# Reading a Nanobody Interface, One Edit at a Time

The target is Stress response protein-like protein; the sequence shown may be one domain of it.

Target sequence: MKVLLGIGGSDDSIRALEKTVERAANAGDDLTVAIVDNPAVERSHEDIESKVEEVLDERGVDAAVRHLDGDPGSALVDLAENEGFEQLVLGGGETSPMGKIQIGNIAEFVLLNSHVTVTLVR

Starting nanobody, the first baseline: QVQLAETGGGLVQPGGARTLSCAASESVLSFGAVGWYRQAPGKPRELVAEIFPGGGKAYGDSLKGRFTISRDNAANTVNLQMNNLAPEDTALYYCNAGLRTGGAAESYWGQGTQVTVSS

Here is the predicted structure of the unmutated complex.
Amino acid sequence: MKVLLGIGGSDDSIRALEKTVERAANAGDDLTVAIVDNPAVERSHEDIESKVEEVLDERGVDAAVRHLDGDPGSALVDLAENEGFEQLVLGGGETSPMGKIQIGNIAEFVLLNSHVTVTLVR
Amino acid sequence: QVQLAETGGGLVQPGGARTLSCAASESVLSFGAVGWYRQAPGKPRELVAEIFPGGGKAYGDSLKGRFTISRDNAANTVNLQMNNLAPEDTALYYCNAGLRTGGAAESYWGQGTQVTVSS
Repeated sequence: MKVLLGIGGSDDSIRALEKTVERAANAGDDLTVAIVDNPAVERSHEDIESKVEEVLDERGVDAAVRHLDGDPGSALVDLAENEGFEQLVLGGGETSPMGKIQIGNIAEFVLLNSHVTVTLVR
Repeated sequence: QVQLAETGGGLVQPGGARTLSCAASESVLSFGAVGWYRQAPGKPRELVAEIFPGGGKAYGDSLKGRFTISRDNAANTVNLQMNNLAPEDTALYYCNAGLRTGGAAESYWGQGTQVTVSS
């Protein structure tokens, strides 16, 4: 399966990275990891890339890594549709102490604007 | 049929700069995802940068800080500005334009332009 994973460096996106790479290792997915800007997160693209490479190496997965510029939601949708990805994976947001899920703005935009199958990983 | 032409290659000293230009025979550069790829001898072709119809940009491994892609619709070109070049940047650089029409993908490649960073 041709899979695009978008990550901005939040804890939920790092969990999504780990799970998606594990799936790719087991299923033989064609994985691309797209690093996007998230101003709520203090990690740089370089730090996120280092974490991505670490996770990929641990599982022996080859994946292309892309650094997206511009509006994160729009760039992810553009990449997924223009390069024919079958699935776009994002972190599923965080659960509040009251058990409600808080979906981020990037995920909301992607869900509303993409024709590609979107998976939110919790 | 779309024809893409790359220009701007050549011999460059380490630390130098270059601008590569991709021109198209038709207006495809305004509507497609347009990218620069490179291939060094014995290595697979890899993405350097691409620009999407919506204006978003994607860069390959940690190249964003030194390389910048831009689209000039008036000139019908897509340009790659490369700064602080190193011997590792020596490669044949290709322009690619990709279109998706009704779910079908079409891809057009140029012949490539060689960039050689002398060492």

Every structure and binding effect described here is computed, not measured, so whether any design really binds is unknown. Residue numbers simply count along each chain as shown.

## CDR2 and its neighbors

Does the candidate carrying p.Gly54Ser, p.Gly56Ser and p.Gly98Val improve predicted binding to the target?

Result: Yes, by a large predicted margin. It becomes the baseline.

Positions 54 and 56 sit in CDR2, the nanobody's second variable loop, and position 98 sits in CDR3, the third. In the starting design, Gly54 only grazes target Asp78 and Gly56 only grazes target Asp69. After the edits, Ser54 hydrogen-bonds to Asp78 and Ser56 rests against target Ala75, both on a target helix. Position 98 has no steady target contact before or after. One loss comes along: the salt bridge between binder Glu50 and target Arg66 disappears. A likely reason for the gain is that glycine has no side chain to offer, while serine brings a small polar one. The three edits arrive together, so none can claim the credit alone.

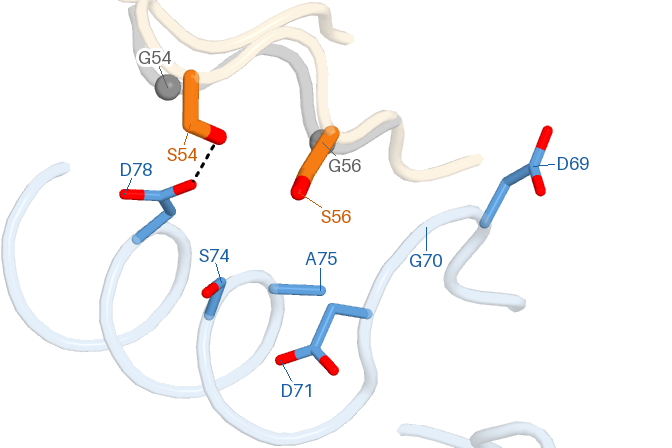
Close-up of p.Gly54Ser and p.Gly56Ser, with the old side chains in gray, the new ones in orange and target residues Asp69, Gly70, Asp71, Ser74, Ala75 and Asp78 in blue. The close-ups each come from a single predicted structure, whose polar contacts are dashed; a bond that most other predictions lack is treated as absent in the text.

Sort the next candidate, p.Glu50Ala with p.Phe52Met and p.Lys57His, into one of three bins: stronger binder, weaker binder, or no change.

Result: Weaker binder, by a large predicted margin. The baseline keeps its place.

All three positions are in CDR2. In the baseline, Glu50 lies near target Glu83, a pairing of like charges; Phe52 covers target Asp78, Leu79 and Asn82; and Lys57 joins target Asp69 backbone to backbone. For the edited design, the model finds no placement it can trust, so the new contacts can't be read. Removing the negative charge at position 50 might look helpful on paper, but any such benefit doesn't rescue the combination. Losing the broad aromatic ring of Phe52 may be part of the problem, though this candidate can't separate the three effects.

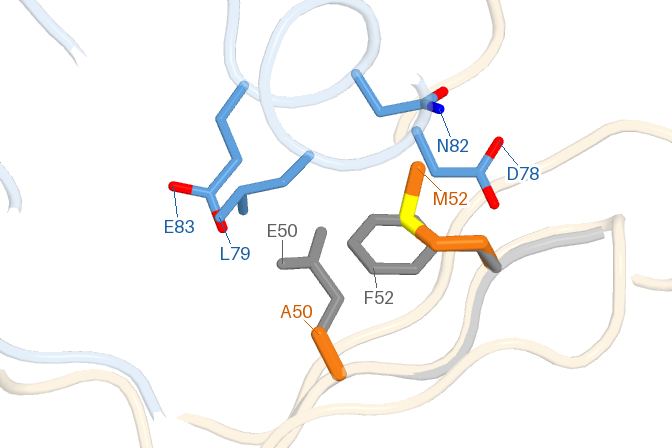
Close-up of p.Phe52Met and p.Glu50Ala, laid onto the earlier design's pose, with target residues Asp78, Leu79, Asn82 and Glu83.

Report the expected binding outcome of p.Phe52Asp, made alone, relative to the baseline.

Result: Likely impaired, and heavily. The edit is not carried forward.

Here position 52 is tested by itself. Phe52 lies over target Asp78, Leu79 and Asn82, a patch that mixes greasy and polar surface. With Asp52, the model no longer settles on a dependable pose. The likely reason is that a short, charged side chain can't replace the wide aromatic surface that covers Leu79.

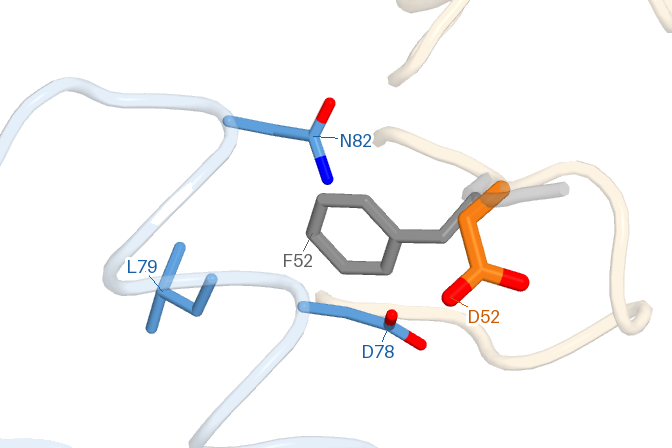
Close-up of p.Phe52Asp, laid onto the earlier design's pose, with target residues Asp78, Leu79 and Asn82.

Does p.Ser56Tyr improve predicted binding to the target?

Result: No, it makes predicted binding much worse. Ser56 remains in the baseline.

Ser56, in CDR2, sits against target Ala75, a small residue on the helix. Tyrosine could in principle offer more surface, yet the model gives no reliable pose for it. Size is the likeliest obstacle: the large ring may not fit where the small serine does.

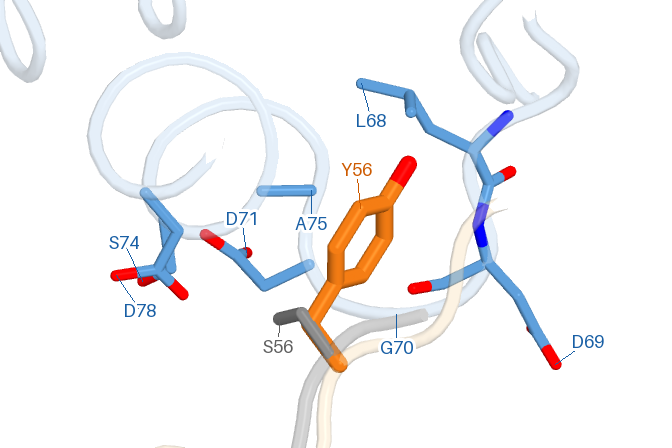
Close-up of p.Ser56Tyr, laid onto the earlier design's pose, with target residues Leu68, Asp69, Gly70, Asp71, Ser74, Ala75 and Asp78.

## CDR1 beside CDR2

Sort p.Gly32Asn into one of three bins: stronger binder, weaker binder, or no change.

Result: Stronger binder, according to the prediction. Asn32 joins the baseline.

Position 32 is in CDR1, the first variable loop. Gly32 makes no steady contact with the target, and Asn32 makes only a light one, with target Asn82. A polar side chain suits a polar neighbor, but so slight a contact doesn't fully explain the gain.

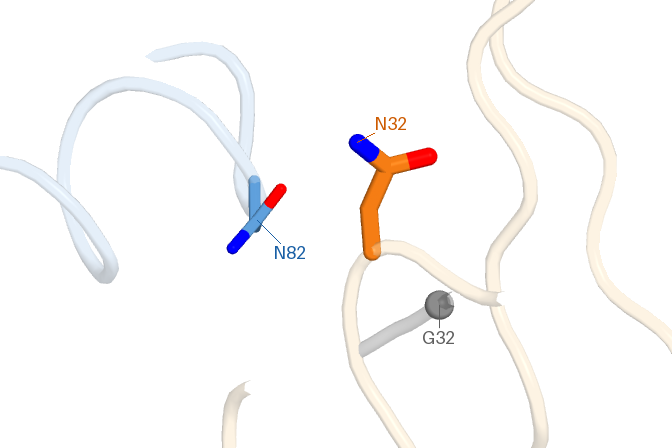
Close-up of p.Gly32Asn, with target residue Asn82.

Report the expected binding outcome of p.Ser56Tyr relative to this new baseline, which now carries Asn32.

Result: Likely impaired, again by a large margin. Ser56 stays.

The same edit is tried on a changed background. Ser56 still rests on target Ala75 beforehand, and Tyr56 still leaves the model without a pose to rely on. The bulk of the ring remains the simplest explanation, and the added Asn32 in CDR1 does nothing to relieve it.

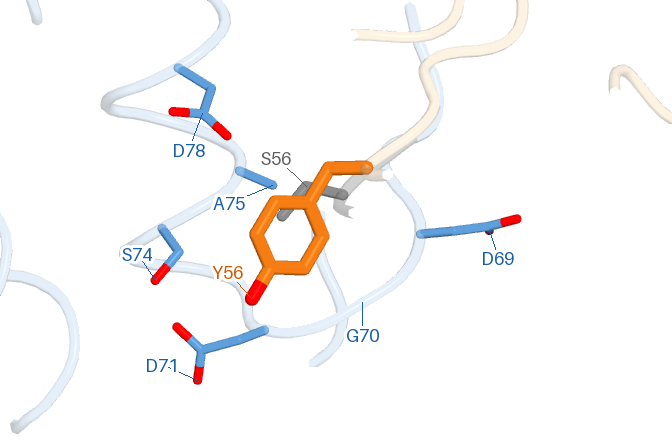
Close-up of p.Ser56Tyr, with target residues Asp69, Gly70, Asp71, Ser74, Ala75 and Asp78.

Does p.Ala58Thr improve predicted binding to the target?

Result: No, predicted binding becomes much worse. Ala58 is kept.

Position 58 lies in CDR2, beside a target strand. Ala58 lightly touches target His67 and Leu68. Thr58 touches those two as well as Arg66 and Leu79, also lightly. More neighbors, then, but no firm new interaction, and nothing in these contacts accounts for so large a drop.

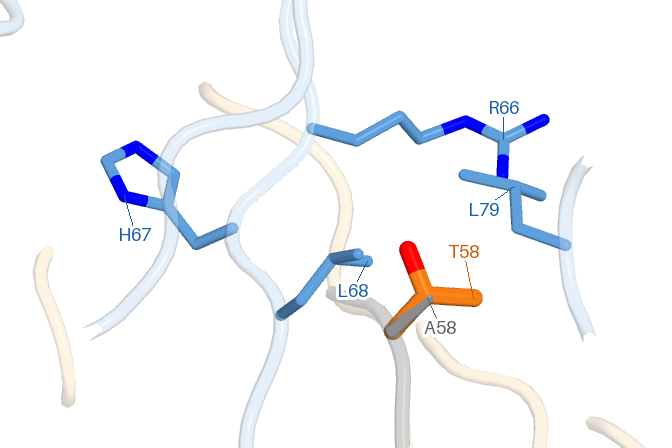
Close-up of p.Ala58Thr, with target residues Arg66, His67, Leu68 and Leu79.

Sort p.Ala33Gly into one of three bins: stronger binder, weaker binder, or no change.

Result: Stronger binder, by prediction. Gly33 enters the baseline.

Position 33 is in CDR1. Ala33 packs against target Asn82; Gly33 instead hydrogen-bonds to Asn82 through its own backbone. Elsewhere, binder Asp61, in the framework, gains a backbone-to-backbone hydrogen bond with target Val65. Glycine's lack of a side chain may let the binder's backbone come closer to Asn82. It is a useful reminder that a smaller residue can sometimes contribute more.

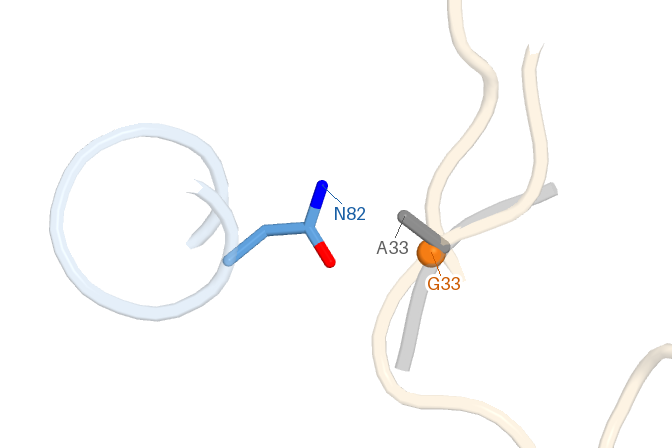
Close-up of p.Ala33Gly, with target residue Asn82.

Report the expected binding outcome of p.Ala58Tyr relative to the baseline.

Result: Likely impaired, by a wide margin. Ala58 is retained.

Ala58 now grazes target His67, Leu68 and Leu79. With Tyr58, the model offers no confident placement. A small residue is being exchanged for a very large one, so crowding is a reasonable inference.

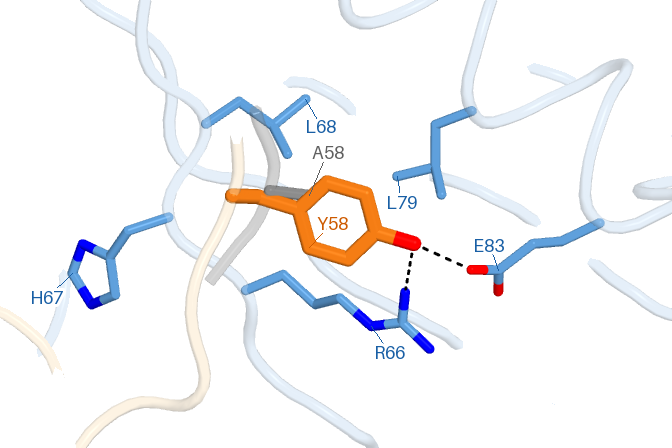
Close-up of p.Ala58Tyr, with target residues Arg66, His67, Leu68, Leu79 and Glu83.

Does p.Ser56Thr improve predicted binding to the target?

Result: No, it's predicted to be roughly neutral. The baseline keeps Ser56.

Ser56 packs on target Ala75. Thr56 keeps that contact, adds packing on Gly70 and Ser74, and hydrogen-bonds to Asp78. Meanwhile, the backbone bond between binder Asp61 and target Val65 is lost. The local gains and the distant loss may offset each other. Unlike tyrosine, threonine is only slightly larger than serine, and this position appears to tolerate it.

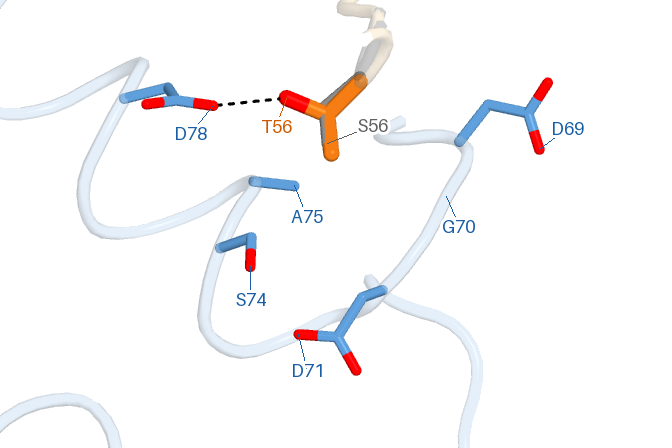
Close-up of p.Ser56Thr, with target residues Asp69, Gly70, Asp71, Ser74, Ala75 and Asp78.

## The three loops together

Sort the candidate with p.Phe52Val, p.Ala58Gly and p.Arg100Trp into one of three bins: stronger binder, weaker binder, or no change.

Result: Weaker binder, by a large predicted margin. None of the three edits is kept.

Phe52 and Ala58 are in CDR2, while Arg100 is in CDR3, where its side chain hydrogen-bonds to the backbone of target Glu81. No trustworthy pose emerges for the edited design. Valine is nonpolar like phenylalanine but much smaller and not aromatic, so weaker coverage of Leu79 is a plausible factor. The effects of Gly58 and Trp100 can't be told apart from it.

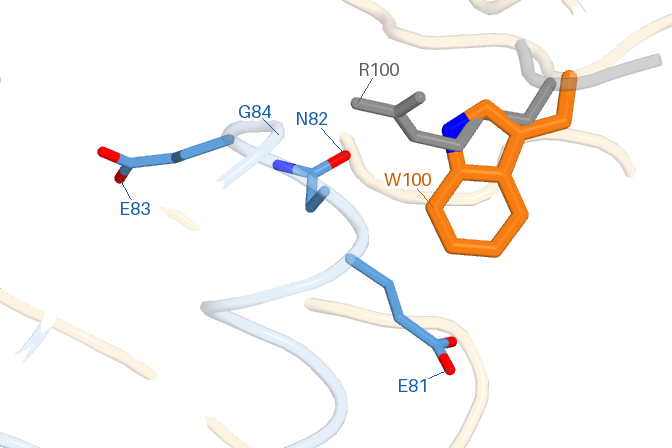
Close-up of p.Arg100Trp, laid onto the earlier design's pose, with target residues Glu81, Asn82, Glu83 and Gly84.

Report the expected binding outcome of p.Tyr59Glu relative to the baseline.

Result: Likely impaired. Tyr59 stays in place.

Tyr59, in CDR2, joins target His67 backbone to backbone, and Glu59 keeps exactly that bond. The contacts therefore don't explain the decline. Since the backbone link survives, the cause may lie in swapping a large aromatic side chain for a negatively charged one.

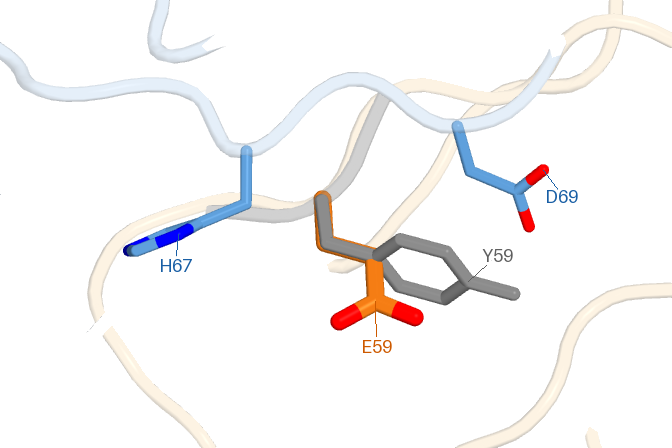
Close-up of p.Tyr59Glu, with target residues His67 and Asp69.

Does the candidate with p.Phe31Leu, p.Ser56Asn, p.Arg100Ile and p.Ala105Arg improve predicted binding to the target?

Result: Yes, predicted binding improves. All four edits enter the baseline.

Position 31, in CDR1, has no steady target contact before or after. In CDR2, Asn56 keeps the packing on target Ala75 and adds side-chain hydrogen bonds to Ser74, Asp78 and the backbone of Asp71. In CDR3, Ile100 gives up arginine's hydrogen bond to the backbone of Glu81 and packs on Glu81 instead. Ala105 had no steady contact, whereas the side chain of Arg105 hydrogen-bonds to the backbone of Asn82 and packs on Glu83 and Gly84. Arginine's positive charge plausibly suits the acidic surroundings there, but the gain belongs to the set, not to any one edit.

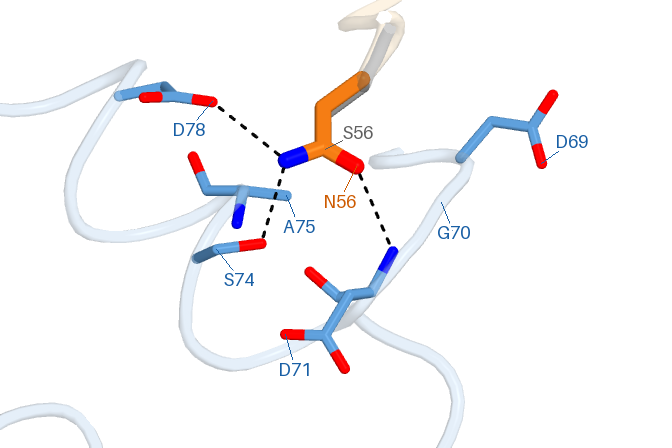
Close-up of p.Ser56Asn, with target residues Asp69, Gly70, Asp71, Ser74, Ala75 and Asp78.

Sort the candidate with p.Phe52Lys, p.Ser54Asn and p.Arg105Asn into one of three bins: stronger binder, weaker binder, or no change.

Result: Weaker binder, with a large predicted drop. The baseline is unchanged.

Three working contacts are altered at once: Phe52 over Asp78, Leu79 and Asn82; Ser54 bonded to Asp78; and Arg105 near Asn82, Glu83 and Gly84. The model can't place the result with confidence. Replacing the aromatic ring with a flexible charged chain may contribute, but the share of each edit is unknown.

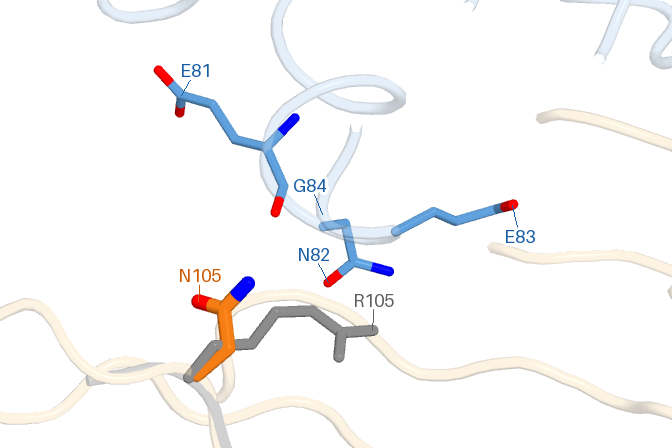
Close-up of p.Arg105Asn, laid onto the earlier design's pose, with target residues Glu81, Asn82, Glu83 and Gly84.

Report the expected binding outcome of p.Phe52Arg, made alone, relative to the baseline.

Result: Likely impaired, and strongly so. Phe52 is kept.

Arg52 still packs on target Asp78 but no longer covers Leu79 or Asn82. Nearby contacts shift too. Gly33 loses its backbone bond to Asn82, while Asn32 gains one; Glu50 and Arg105 both leave Glu83, and Arg105 packs on Asn82 instead. A positive charge beside Asp78 sounds attractive, yet it apparently doesn't repay the lost aromatic coverage.

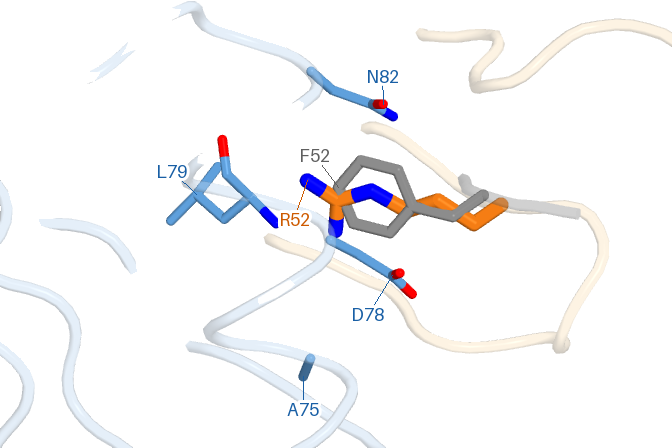
Close-up of p.Phe52Arg, with target residues Ala75, Asp78, Leu79 and Asn82.

The overall best is therefore the baseline that gained Leu31, Asn56, Ile100 and Arg105, with a large predicted improvement over the starting nanobody.

Final design: QVQLAETGGGLVQPGGARTLSCAASESVLSLNGVGWYRQAPGKPRELVAEIFPSGNKAYGDSLKGRFTISRDNAANTVNLQMNNLAPEDTALYYCNAVLITGGARESYWGQGTQVTVSS

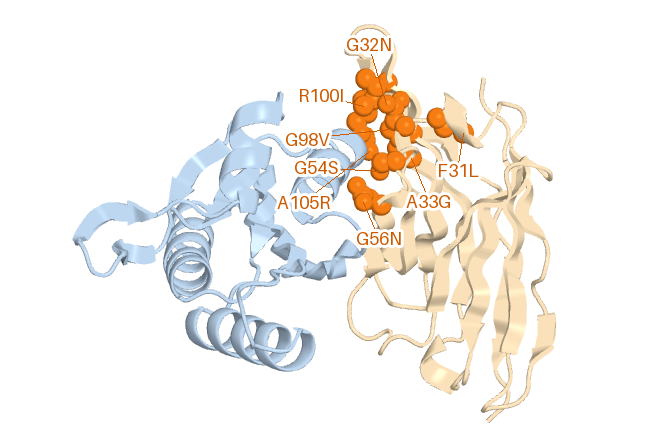
The whole final complex, with the target in pale blue, the binder in pale orange and the side chains that differ from the start shown as orange spheres.

## What this target wants from a binder

The predictions favor a binder whose CDR2 lies along the target helix containing Ser74, Ala75, Asp78, Leu79 and Asn82. Position 52 is the clearest anchor: it wants phenylalanine. Aspartate and arginine each fail there alone, and the candidates containing methionine, valine or lysine fail too, though alongside other edits.

Around that anchor, small or modest polar side chains look best. Serine at 54 reaches Asp78. At 56, serine and threonine perform alike, asparagine appears in a successful set, and tyrosine fails twice. Position 58 favors alanine over threonine or tyrosine; glycine there is untested alone. Tyrosine at 59 is preferred to glutamate, even though both keep the backbone bond to His67.

In CDR1, the predictions favor asparagine at 32 and glycine at 33, close to Asn82. In CDR3, isoleucine at 100 and arginine at 105 look promising near Glu81 and Glu83, but their separate value remains unproven.

The main things to avoid are losing the aromatic ring at 52 and forcing bulk into 56 or 58. An attractive charge pairing, on its own, is no substitute for a side chain that covers the surface well.